Mutations in a nanobody modelled against a Sphingobium thioesterase domain-containing protein

The target was a thioesterase domain-containing protein from Sphingobium, or possibly one domain of it.

Target sequence: MSSNRSPDGLTMLARMADAAAARAAVHIARPVHLAACDRLDIRDIGEGVATLEIWPVRQDERAITLSVFATVHPAGGGARLAASGRFTFATSSHQTREYRP

Starting nanobody, numbered sequentially along the chain: DVQLQASGGGSVQAGGSLRLSCVASQNISSSYPMGWYRQVPGSQRERVALIIRSVLDYAGSVEGRFTISRDNAKNSIYLQMNNLKPEDSAVYYCRAEGYREYWGQGTQVTVSS

In silico complex, binder last:
């Protein structure tokens, strides 16, 4: 019997965000920071190999929003959606400019 | 660049069935996530079904009643809707969740009690 499957929701979320950030940095070609998350759905992760699918939803020169889907593939079959979310990454916008009254 | 067109809507009595189709204007990779959404006027769009490769996901309100499927040879996805209820009345849209957002035109589904 396997009774010790703990939910790794925060770990999965961190993996999704990190993978999305790496993809966003390639698209923007500049350092980016996580600006927003929405539509998060984190389920019972269970056991199995997790695969991340990352898809652009919206982008411009300063920001990109990526949909991330995490699916798990247990050795015994029965692949399922374990988590999904949208992550928006943006370039820094807090460069200081001189004030000239 | 890819245009999506949803069709197959119509009017049906509660308990009835409809099958929606969504065809793309050009080939869509079988790796693209595809989904069906619905919208009642004045509300946000709600995703009711999603297919990612061979993994299927449904909204709780339609689980067991709706089935999404994909025919890659026809560049199409389908939504089989069974045991329809009045609350399923909405405009249904298909979407390719790829590099850019792709929306098809909606198809109206009306379920009478």
């Amino acid at each position: 019997m396997s009774s010790n499957r703990s939910p790794d929701g925060l770990t999965m979320l961190a993996r999704m965000a990190d993978a999305a950030a790496a993809r966003a940095a390639v698209h923007i070609a500049r350092p980016v920071h996580l600006a927003a998350c929405d539509r998060l759905d984190i389920r019972d992760i269970g056991e199995g190999v997790a695969t991340l699918e990352i898809w652009p939803v919206r982008q411009d020169e300063r920001a990109i929003t990526l949909s991330v889907f995490a699916t798990v593939h247990p050795a015994g079959g029965g692949a399922r959606l374990a988590a999904s979310g949208r992550f928006t990454f943006a370039t820094s916008s807090h460069q200081t400019r001189e004030y000239r009254p | 660049d890819v245009q999506l067109q949803a069709s197959g809507g119509g009017s049906v009595q509660a308990g009835g069935s409809l099958r929606l189709s969504c065809v793309a204007s050009q080939n869509i990779s079988s790796s693209y996530p595809m989904g069906w959404y619905r919208q009642v006027p004045g509300s946000q769009r709600e995703r009711v079904a999603l297919i990612i490769r061979s993994v299927l996901d449904y909204a709780g309100s339609v689980e067991g009643r709706f089935t999404i499927s994909r025919d890659n040879a026809k560049n199409s996805i389908y939504l089989q809707m069974n045991n329809l209820k009045p609350e399923d009345s909405a405009v249904y849209y298909c979407r390719a969740e790829g590099y850019r957002e792709y929306w098809g035109q909606g198809t109206q589904v009306t379920v009478s009690s």

All structures and binding changes were computed rather than measured, and reflect how a prediction model rated each variant's interface.

The first mutant combined P33R in CDR1 with R53V in CDR2, and predicted affinity fell. In the starting nanobody, Pro33 lay against target Trp55 and Phe69, while Arg53 formed a salt bridge with target Glu53. The mutant could not be placed reliably. A charge introduced beside aromatic rings and the removal of an ion pair were both plausible causes.

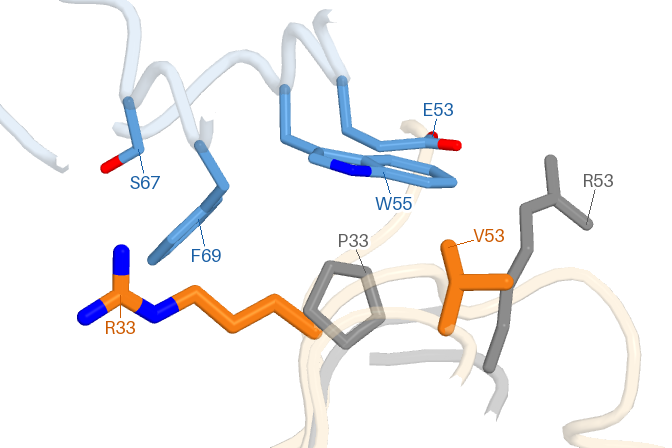
P33R and R53V overlaid on the earlier pose near target Glu53, Trp55 and Phe69, with old side chains in gray, new ones in orange and target residues in blue. Dashes in these pictures mark polar contacts in a single prediction; the discussion ignores those that don't recur across predictions.

V55D in CDR2 with G98F in CDR3 also decreased predicted affinity relative to the start. Nanobody Val55 had nestled against target Thr71, Ala79 and Arg80, whereas Gly98 only grazed target Val57. No dependable binding mode emerged. Aspartate, which is costly to strip of water, may have suited the valine's site poorly, although the paired mutations could not be separated.

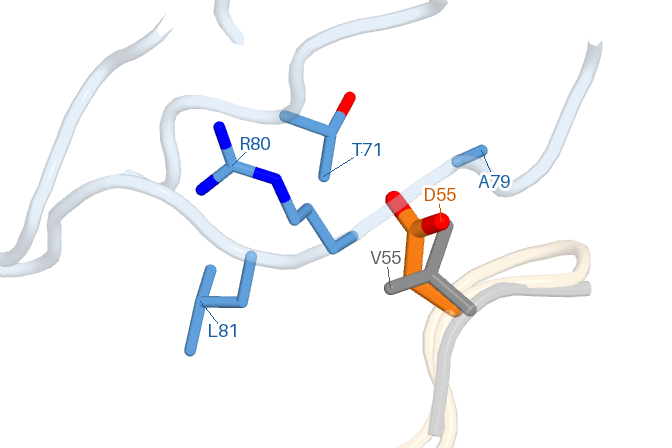
V55D overlaid on the earlier pose beside target Thr71, Ala79, Arg80 and Leu81.

With Y99M alone in CDR3, predicted affinity rose sharply, and this mutant became the current lead. The local contacts did not explain the gain, since both tyrosine and methionine merely brushed target Pro56 and Val57. Elsewhere, nanobody Glu97 gained a hydrogen bond to target Ser67, and nanobody Arg95 no longer sat near the like charge of target Arg39, suggesting an indirect effect on how the loop settled.

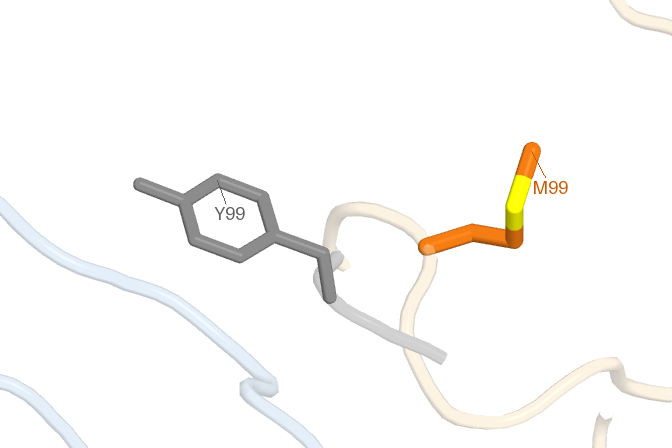
Y99M, with the old nanobody overlaid on the new pose and no target residue close enough to draw.

Adding I52L and S54D in CDR2 increased predicted affinity, and both were carried forward. Leu52 kept the isoleucine's packing against target Glu53 and Phe69. Ser54 had lacked a steady partner, but Asp54 hydrogen-bonded to His73 in a target loop, a natural pairing of carboxylate and imidazole. Nanobody Leu50 and Val55 also reached target Leu81, and nanobody Glu101 met target Val57. Neither mutation could be credited alone.

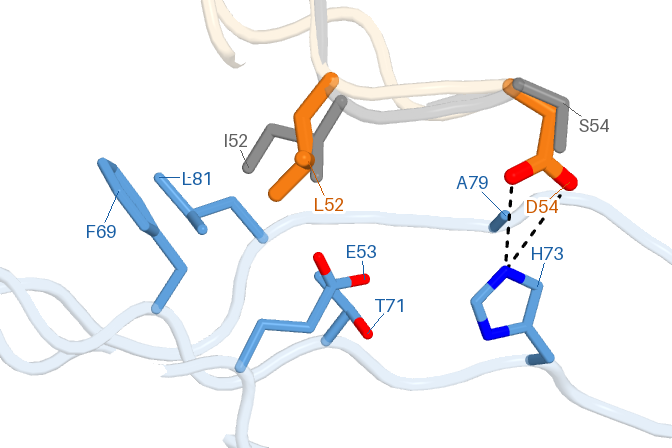
I52L and S54D among target Glu53, Phe69, Thr71, His73, Ala79 and Leu81.

L50I in CDR2 together with G98Q in CDR3 made the nanobody much less likely to bind, by the model. Leu50 had rested on target Phe69 and Leu81, but Ile50 kept only a faint touch on Phe69. Gln98 lost the glycine's marginal contact with target Trp55 and Pro56, and nanobody Glu97 no longer packed against Phe69. Isoleucine branches closer to the backbone than leucine and may have fitted this hydrophobic patch less well.

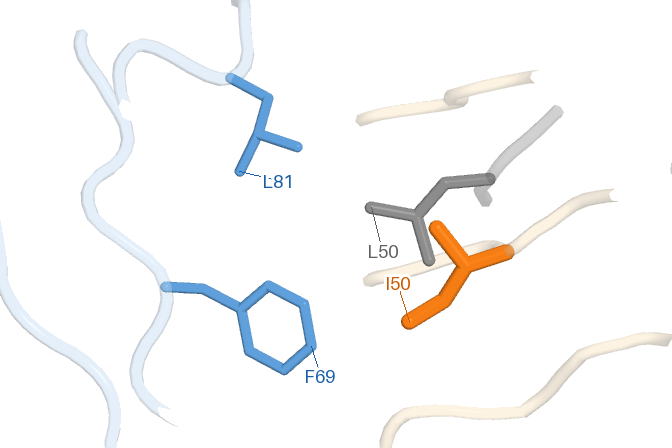
L50I beside target Phe69 and Leu81.

Predicted affinity rose with D57I in CDR2 and R95Y in CDR3, giving a new lead. Ile57 gave up the aspartate's salt bridge to target Arg43 but kept contact with Leu81 and added Phe69, both good partners for an aliphatic side chain. Arg95 had been close to the positive charge of target Arg86, whereas Tyr95 hydrogen-bonded to it. Nanobody framework residue Arg47 gained a salt bridge to target Asp41, the nanobody's Tyr58 backbone bonded to target Arg43, and its Arg53 packed against target Glu53, although its Leu50 lost target Leu81. Better hydrophobic matching and relief of repulsion may both have contributed.

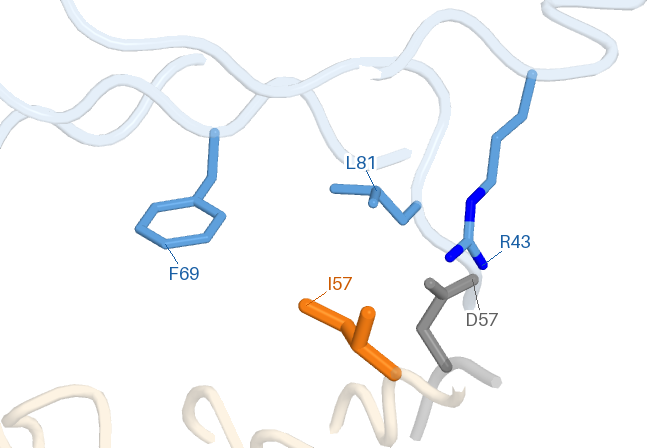
D57I near target Arg43, Phe69 and Leu81.

The CDR2 pair R53H and D54I caused a large fall in predicted affinity. In the current lead, Arg53 was salt-bridged to target Glu53 and Asp54 was hydrogen-bonded to target His73. The model found no convincing placement for the mutant. Histidine is shorter than arginine and mostly neutral, and an isoleucine side chain cannot hydrogen-bond, so both polar links were probably compromised.

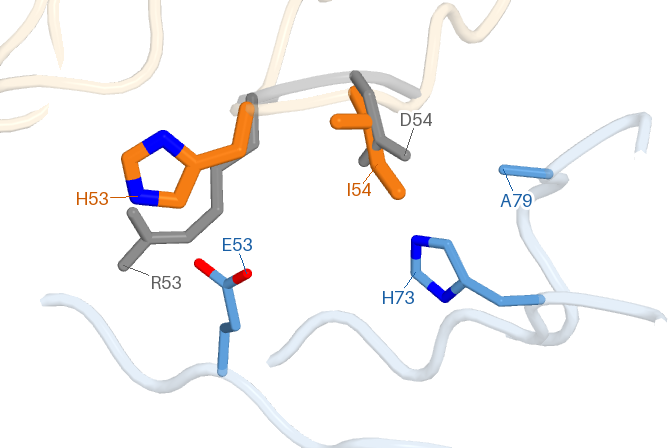
R53H and D54I overlaid on the earlier pose near target Glu53, His73 and Ala79.

When P33D in CDR1 was paired with R100N in CDR3, predicted affinity decreased steeply and the docking became uncertain. Arg100 had only skimmed target Pro56 and Val57. Pro33 had been seated against target Trp55 and Phe69, a nonpolar surface that offers a carboxylate little, which made P33D the likelier cause.

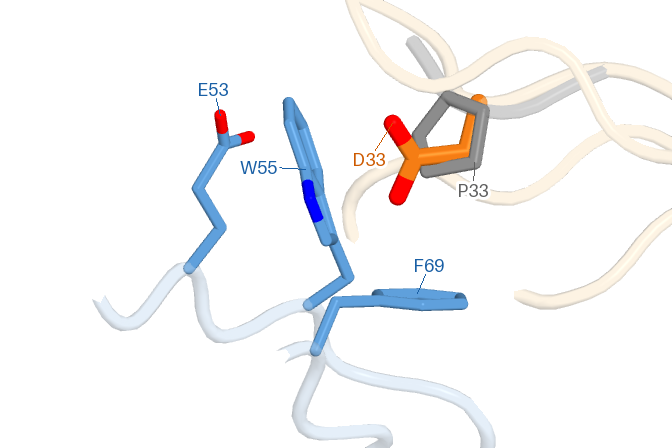
P33D overlaid on the earlier pose beside target Glu53, Trp55 and Phe69.

Y95S and R100K, both in CDR3, lowered predicted affinity greatly. Ser95 made no steady contact, probably being too short to replace the tyrosine's bond to target Arg86. The nanobody shifted, leaving Lys100 weakly touching target Arg39 instead of Pro56 and Val57. Nanobody Arg47 lost its links to target Asp41 and Ser84, and nanobody Arg53 traded packing against target Glu53 for Trp55.

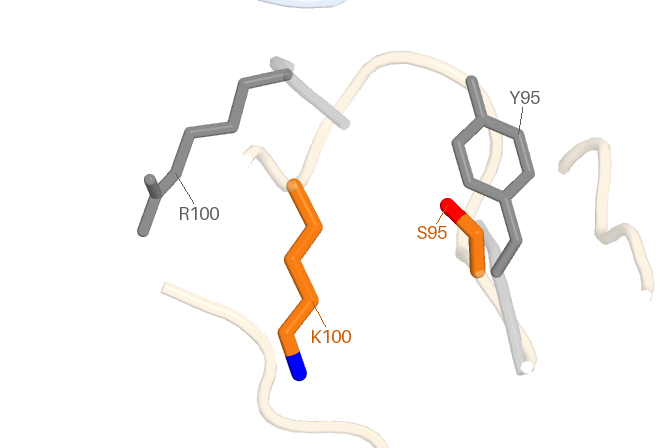
Y95S and R100K, with the old nanobody overlaid on the new pose and no target residue close enough to draw.

A mutant carrying Y58E in CDR2 and Y95W in CDR3 was far less likely to bind, by the model, and had no well-defined complex. Tyr58 had bonded to target Arg43 through its backbone, so that contact said little about the side chain required. Tryptophan at nanobody position 95 was bulkier and lacked the hydroxyl that presumably engaged target Arg86.

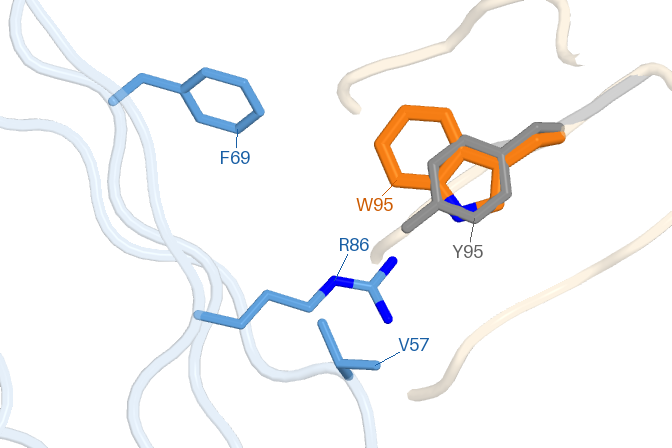
Y95W overlaid on the earlier pose near target Val57, Phe69 and Arg86.

Combining Y32F in CDR1 with Y95W likewise produced a large decrease in predicted affinity, with no trustworthy placement. Phenylalanine retained the ring that Tyr32 had set against target Trp55, making it the milder mutation. Suspicion therefore fell on Y95W, common to this mutant and the previous one, though it was not tested alone.

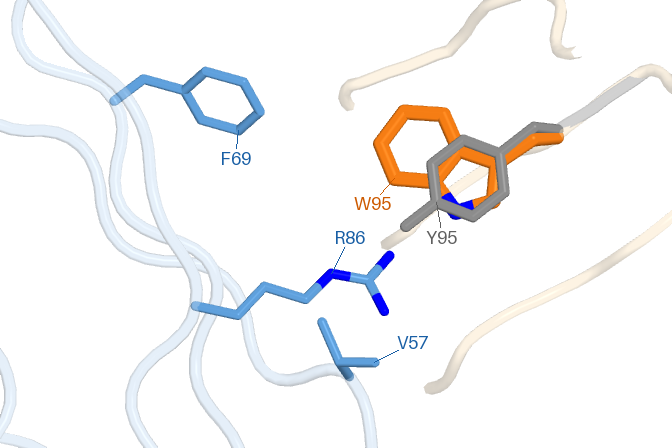
Y95W, from the mutant also carrying Y32F, overlaid on the earlier pose near target Val57, Phe69 and Arg86.

Predicted affinity fell substantially for V55D with R100L. Asp55 kept contact with target Ala79, lost the valine's Thr71 and Arg80 contacts, and hydrogen-bonded to His73, while nanobody Asp54 lost its own bond to that histidine. The adjacent carboxylates may have competed for one partner. Leu100 lacked even the arginine's light contacts. Nanobody Leu52 and Arg53 reached target Trp55, but the Arg47 bridge to target Asp41 and the Ile57 contact with target Phe69 disappeared.

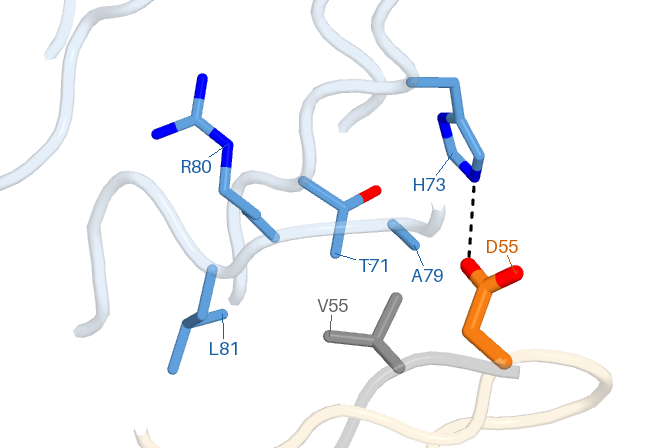
V55D among target Thr71, His73, Ala79, Arg80 and Leu81.

The single CDR1 mutation P33L sharply reduced predicted affinity and left the binding mode unresolved. Because leucine is also nonpolar, hydrophobicity alone appeared insufficient at this position. Proline's compact ring may have fitted between target Trp55 and Phe69, or its restricted backbone may have held the loop in shape.

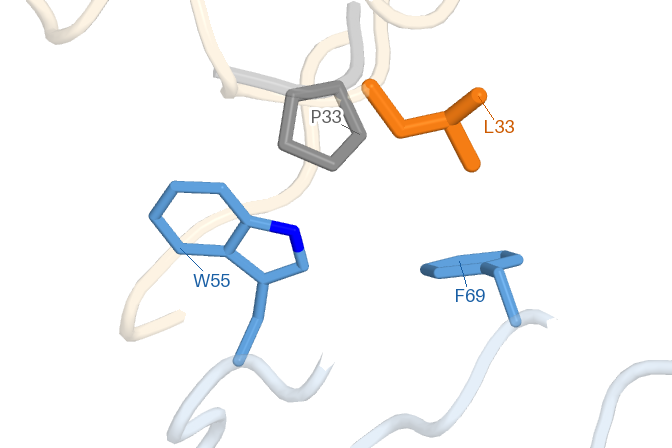
P33L beside target Trp55 and Phe69.

With L50F and Y58R in CDR2, predicted affinity again dropped steeply, and the model could not settle on a complex. Leu50 had lain against target Phe69, where a larger, rigid ring may have been hard to accommodate. Arg58 put a positive charge at a position whose backbone had bonded to target Arg43. Either could have been responsible.

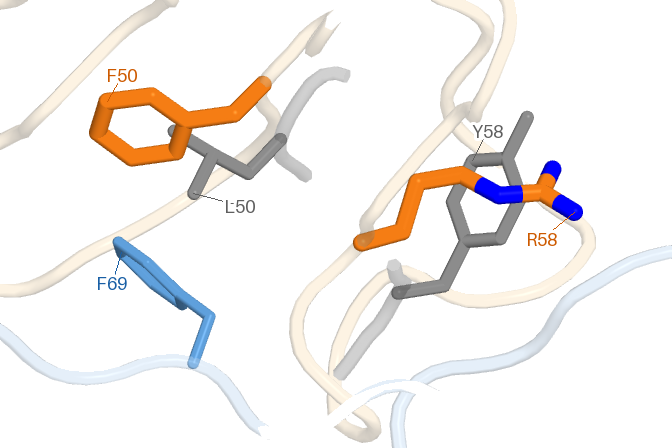
L50F and Y58R, with target Phe69.

The reversions D54S and Y95R decreased predicted affinity. The nanobody moved, and Ser54 hydrogen-bonded to target Glu53 in place of the aspartate's bond to His73. Arg95 found no steady partner, forfeiting the tyrosine's bond to target Arg86. Nanobody Arg53 gained hydrogen bonds with target Glu53 and the Ile54 backbone, plus contact with Trp55. These apparently did not compensate, as nanobody Tyr32 also left target Trp55 and Arg47 parted from target Asp41 and Ser84.

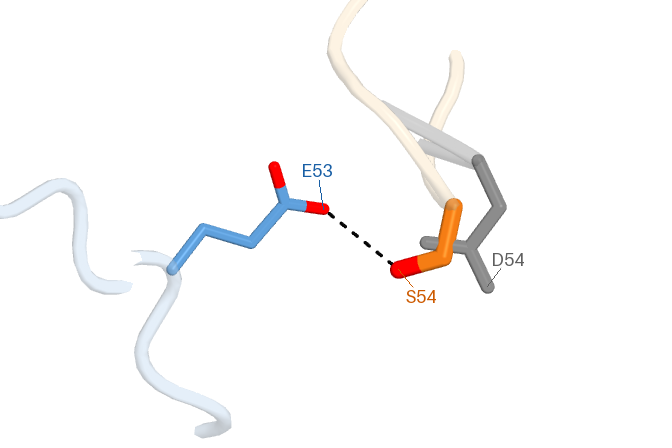
D54S near target Glu53, with the old nanobody overlaid on the new pose.

P33Y in CDR1 with V55Y in CDR2 left the nanobody much less likely to bind, by the model, and without a reliable orientation. Both put large aromatic groups where compact residues had fitted, Pro33 against target Trp55 and Phe69, and Val55 against target Thr71, Ala79 and Arg80. Crowding at either site was a reasonable explanation.

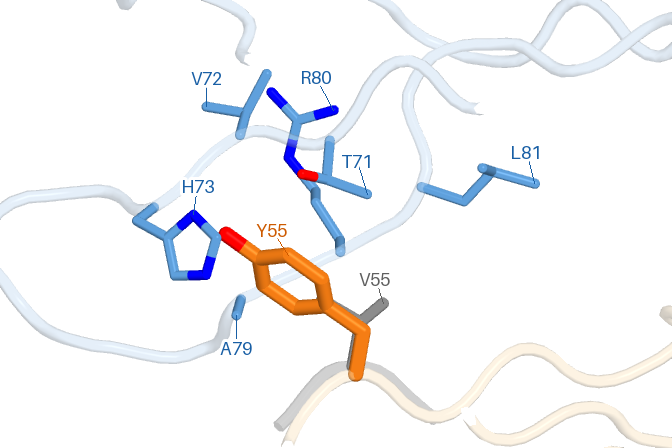
V55Y overlaid on the earlier pose near target Thr71, His73, Ala79, Arg80 and Leu81.

Pairing P33L with Y58W brought a large decrease in predicted affinity and no credible placement. The lead's Pro33 had contacted target Trp55 and Phe69, and its Tyr58 backbone target Arg43. Since P33L had done similar damage alone, little could be learned about Trp58.

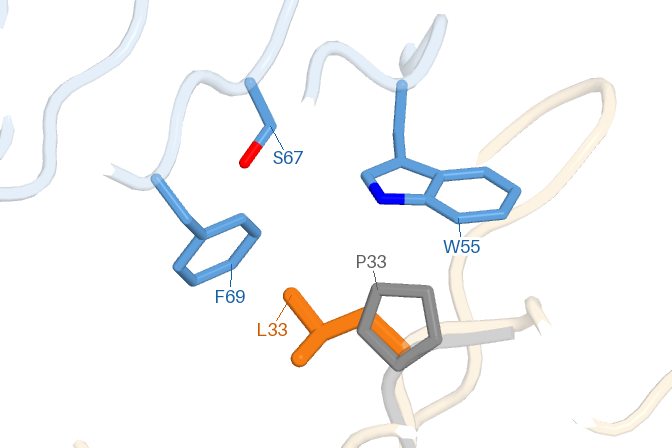
P33L overlaid on the earlier pose near target Trp55, Ser67 and Phe69.

For S31N and Y32A in CDR1 with G98Y and M99T in CDR3, predicted affinity increased, and all were retained. Asn31 packed against target Trp55, which the serine had only grazed, and Ala32 kept that contact despite losing the ring. Like their predecessors, Tyr98 lightly touched target Trp55 and Pro56, and Thr99 lightly touched Pro56. Nanobody Glu97 lost its packing against target Phe69. A closer CDR1 fit may have helped, but no mutation was isolated.

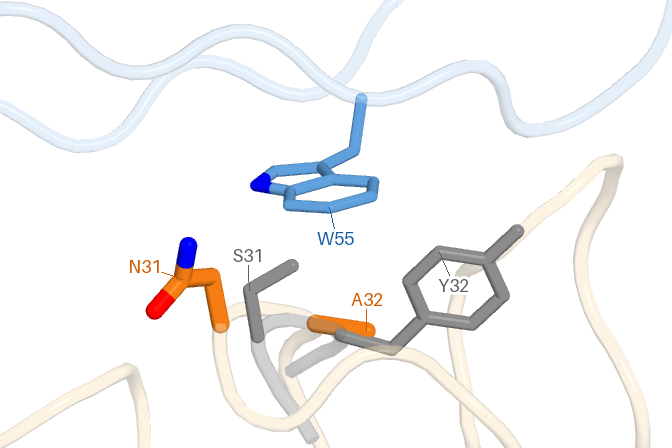
S31N and Y32A beside target Trp55.

This mutant was the best overall, with a confidently modelled interface and much higher predicted affinity than the start. It differed from the starting nanobody by S31N, Y32A, I52L, S54D, D57I, R95Y, G98Y and Y99T.

Final sequence: DVQLQASGGGSVQAGGSLRLSCVASQNISSNAPMGWYRQVPGSQRERVALILRDVLIYAGSVEGRFTISRDNAKNSIYLQMNNLKPEDSAVYYCYAEYTREYWGQGTQVTVSS

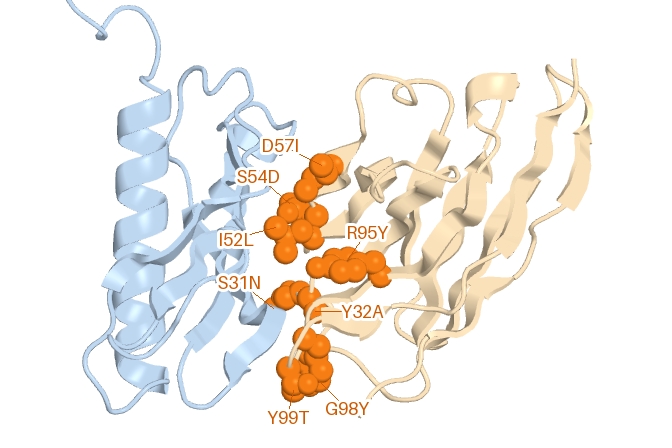
The whole final complex, with the target in pale blue, the nanobody in pale orange and side chains that differ from the start as orange spheres.

Overall, the predictions favored close nonpolar coverage of the target's strand residues Trp55, Phe69 and Leu81. Nanobody Pro33 was the clearest requirement, with Asn31 and Ala32 joining it against Trp55. Aliphatic Leu50, Leu52 and Ile57 covered Phe69, and compact Val55 fitted against target Thr71, Ala79, Arg80 and Leu81.

Around this core, the model favored complementary polar partners: nanobody Arg53 for target Glu53, Asp54 for His73, Tyr95 for Arg86 and Glu97 for Ser67. Nanobody Arg47 engaged target Asp41 and Ser84 despite lying near Arg43, which bonded to the nanobody's Tyr58 backbone. Nanobody Glu101 paired its backbone with target Val57 and formed salt bridges to Arg58 and Arg86. Nanobody positions 98 to 100 made little direct contact, although position 99 could strongly influence the prediction.

The predictions argued against replacing nanobody Pro33, putting charge or bulk at position 55, reshaping Leu50, removing the charges at 53 and 54, or exchanging Tyr95 for serine, tryptophan or a positive residue near target Arg86. Except for Pro33, these cautions rested on combined mutations and remained inferences.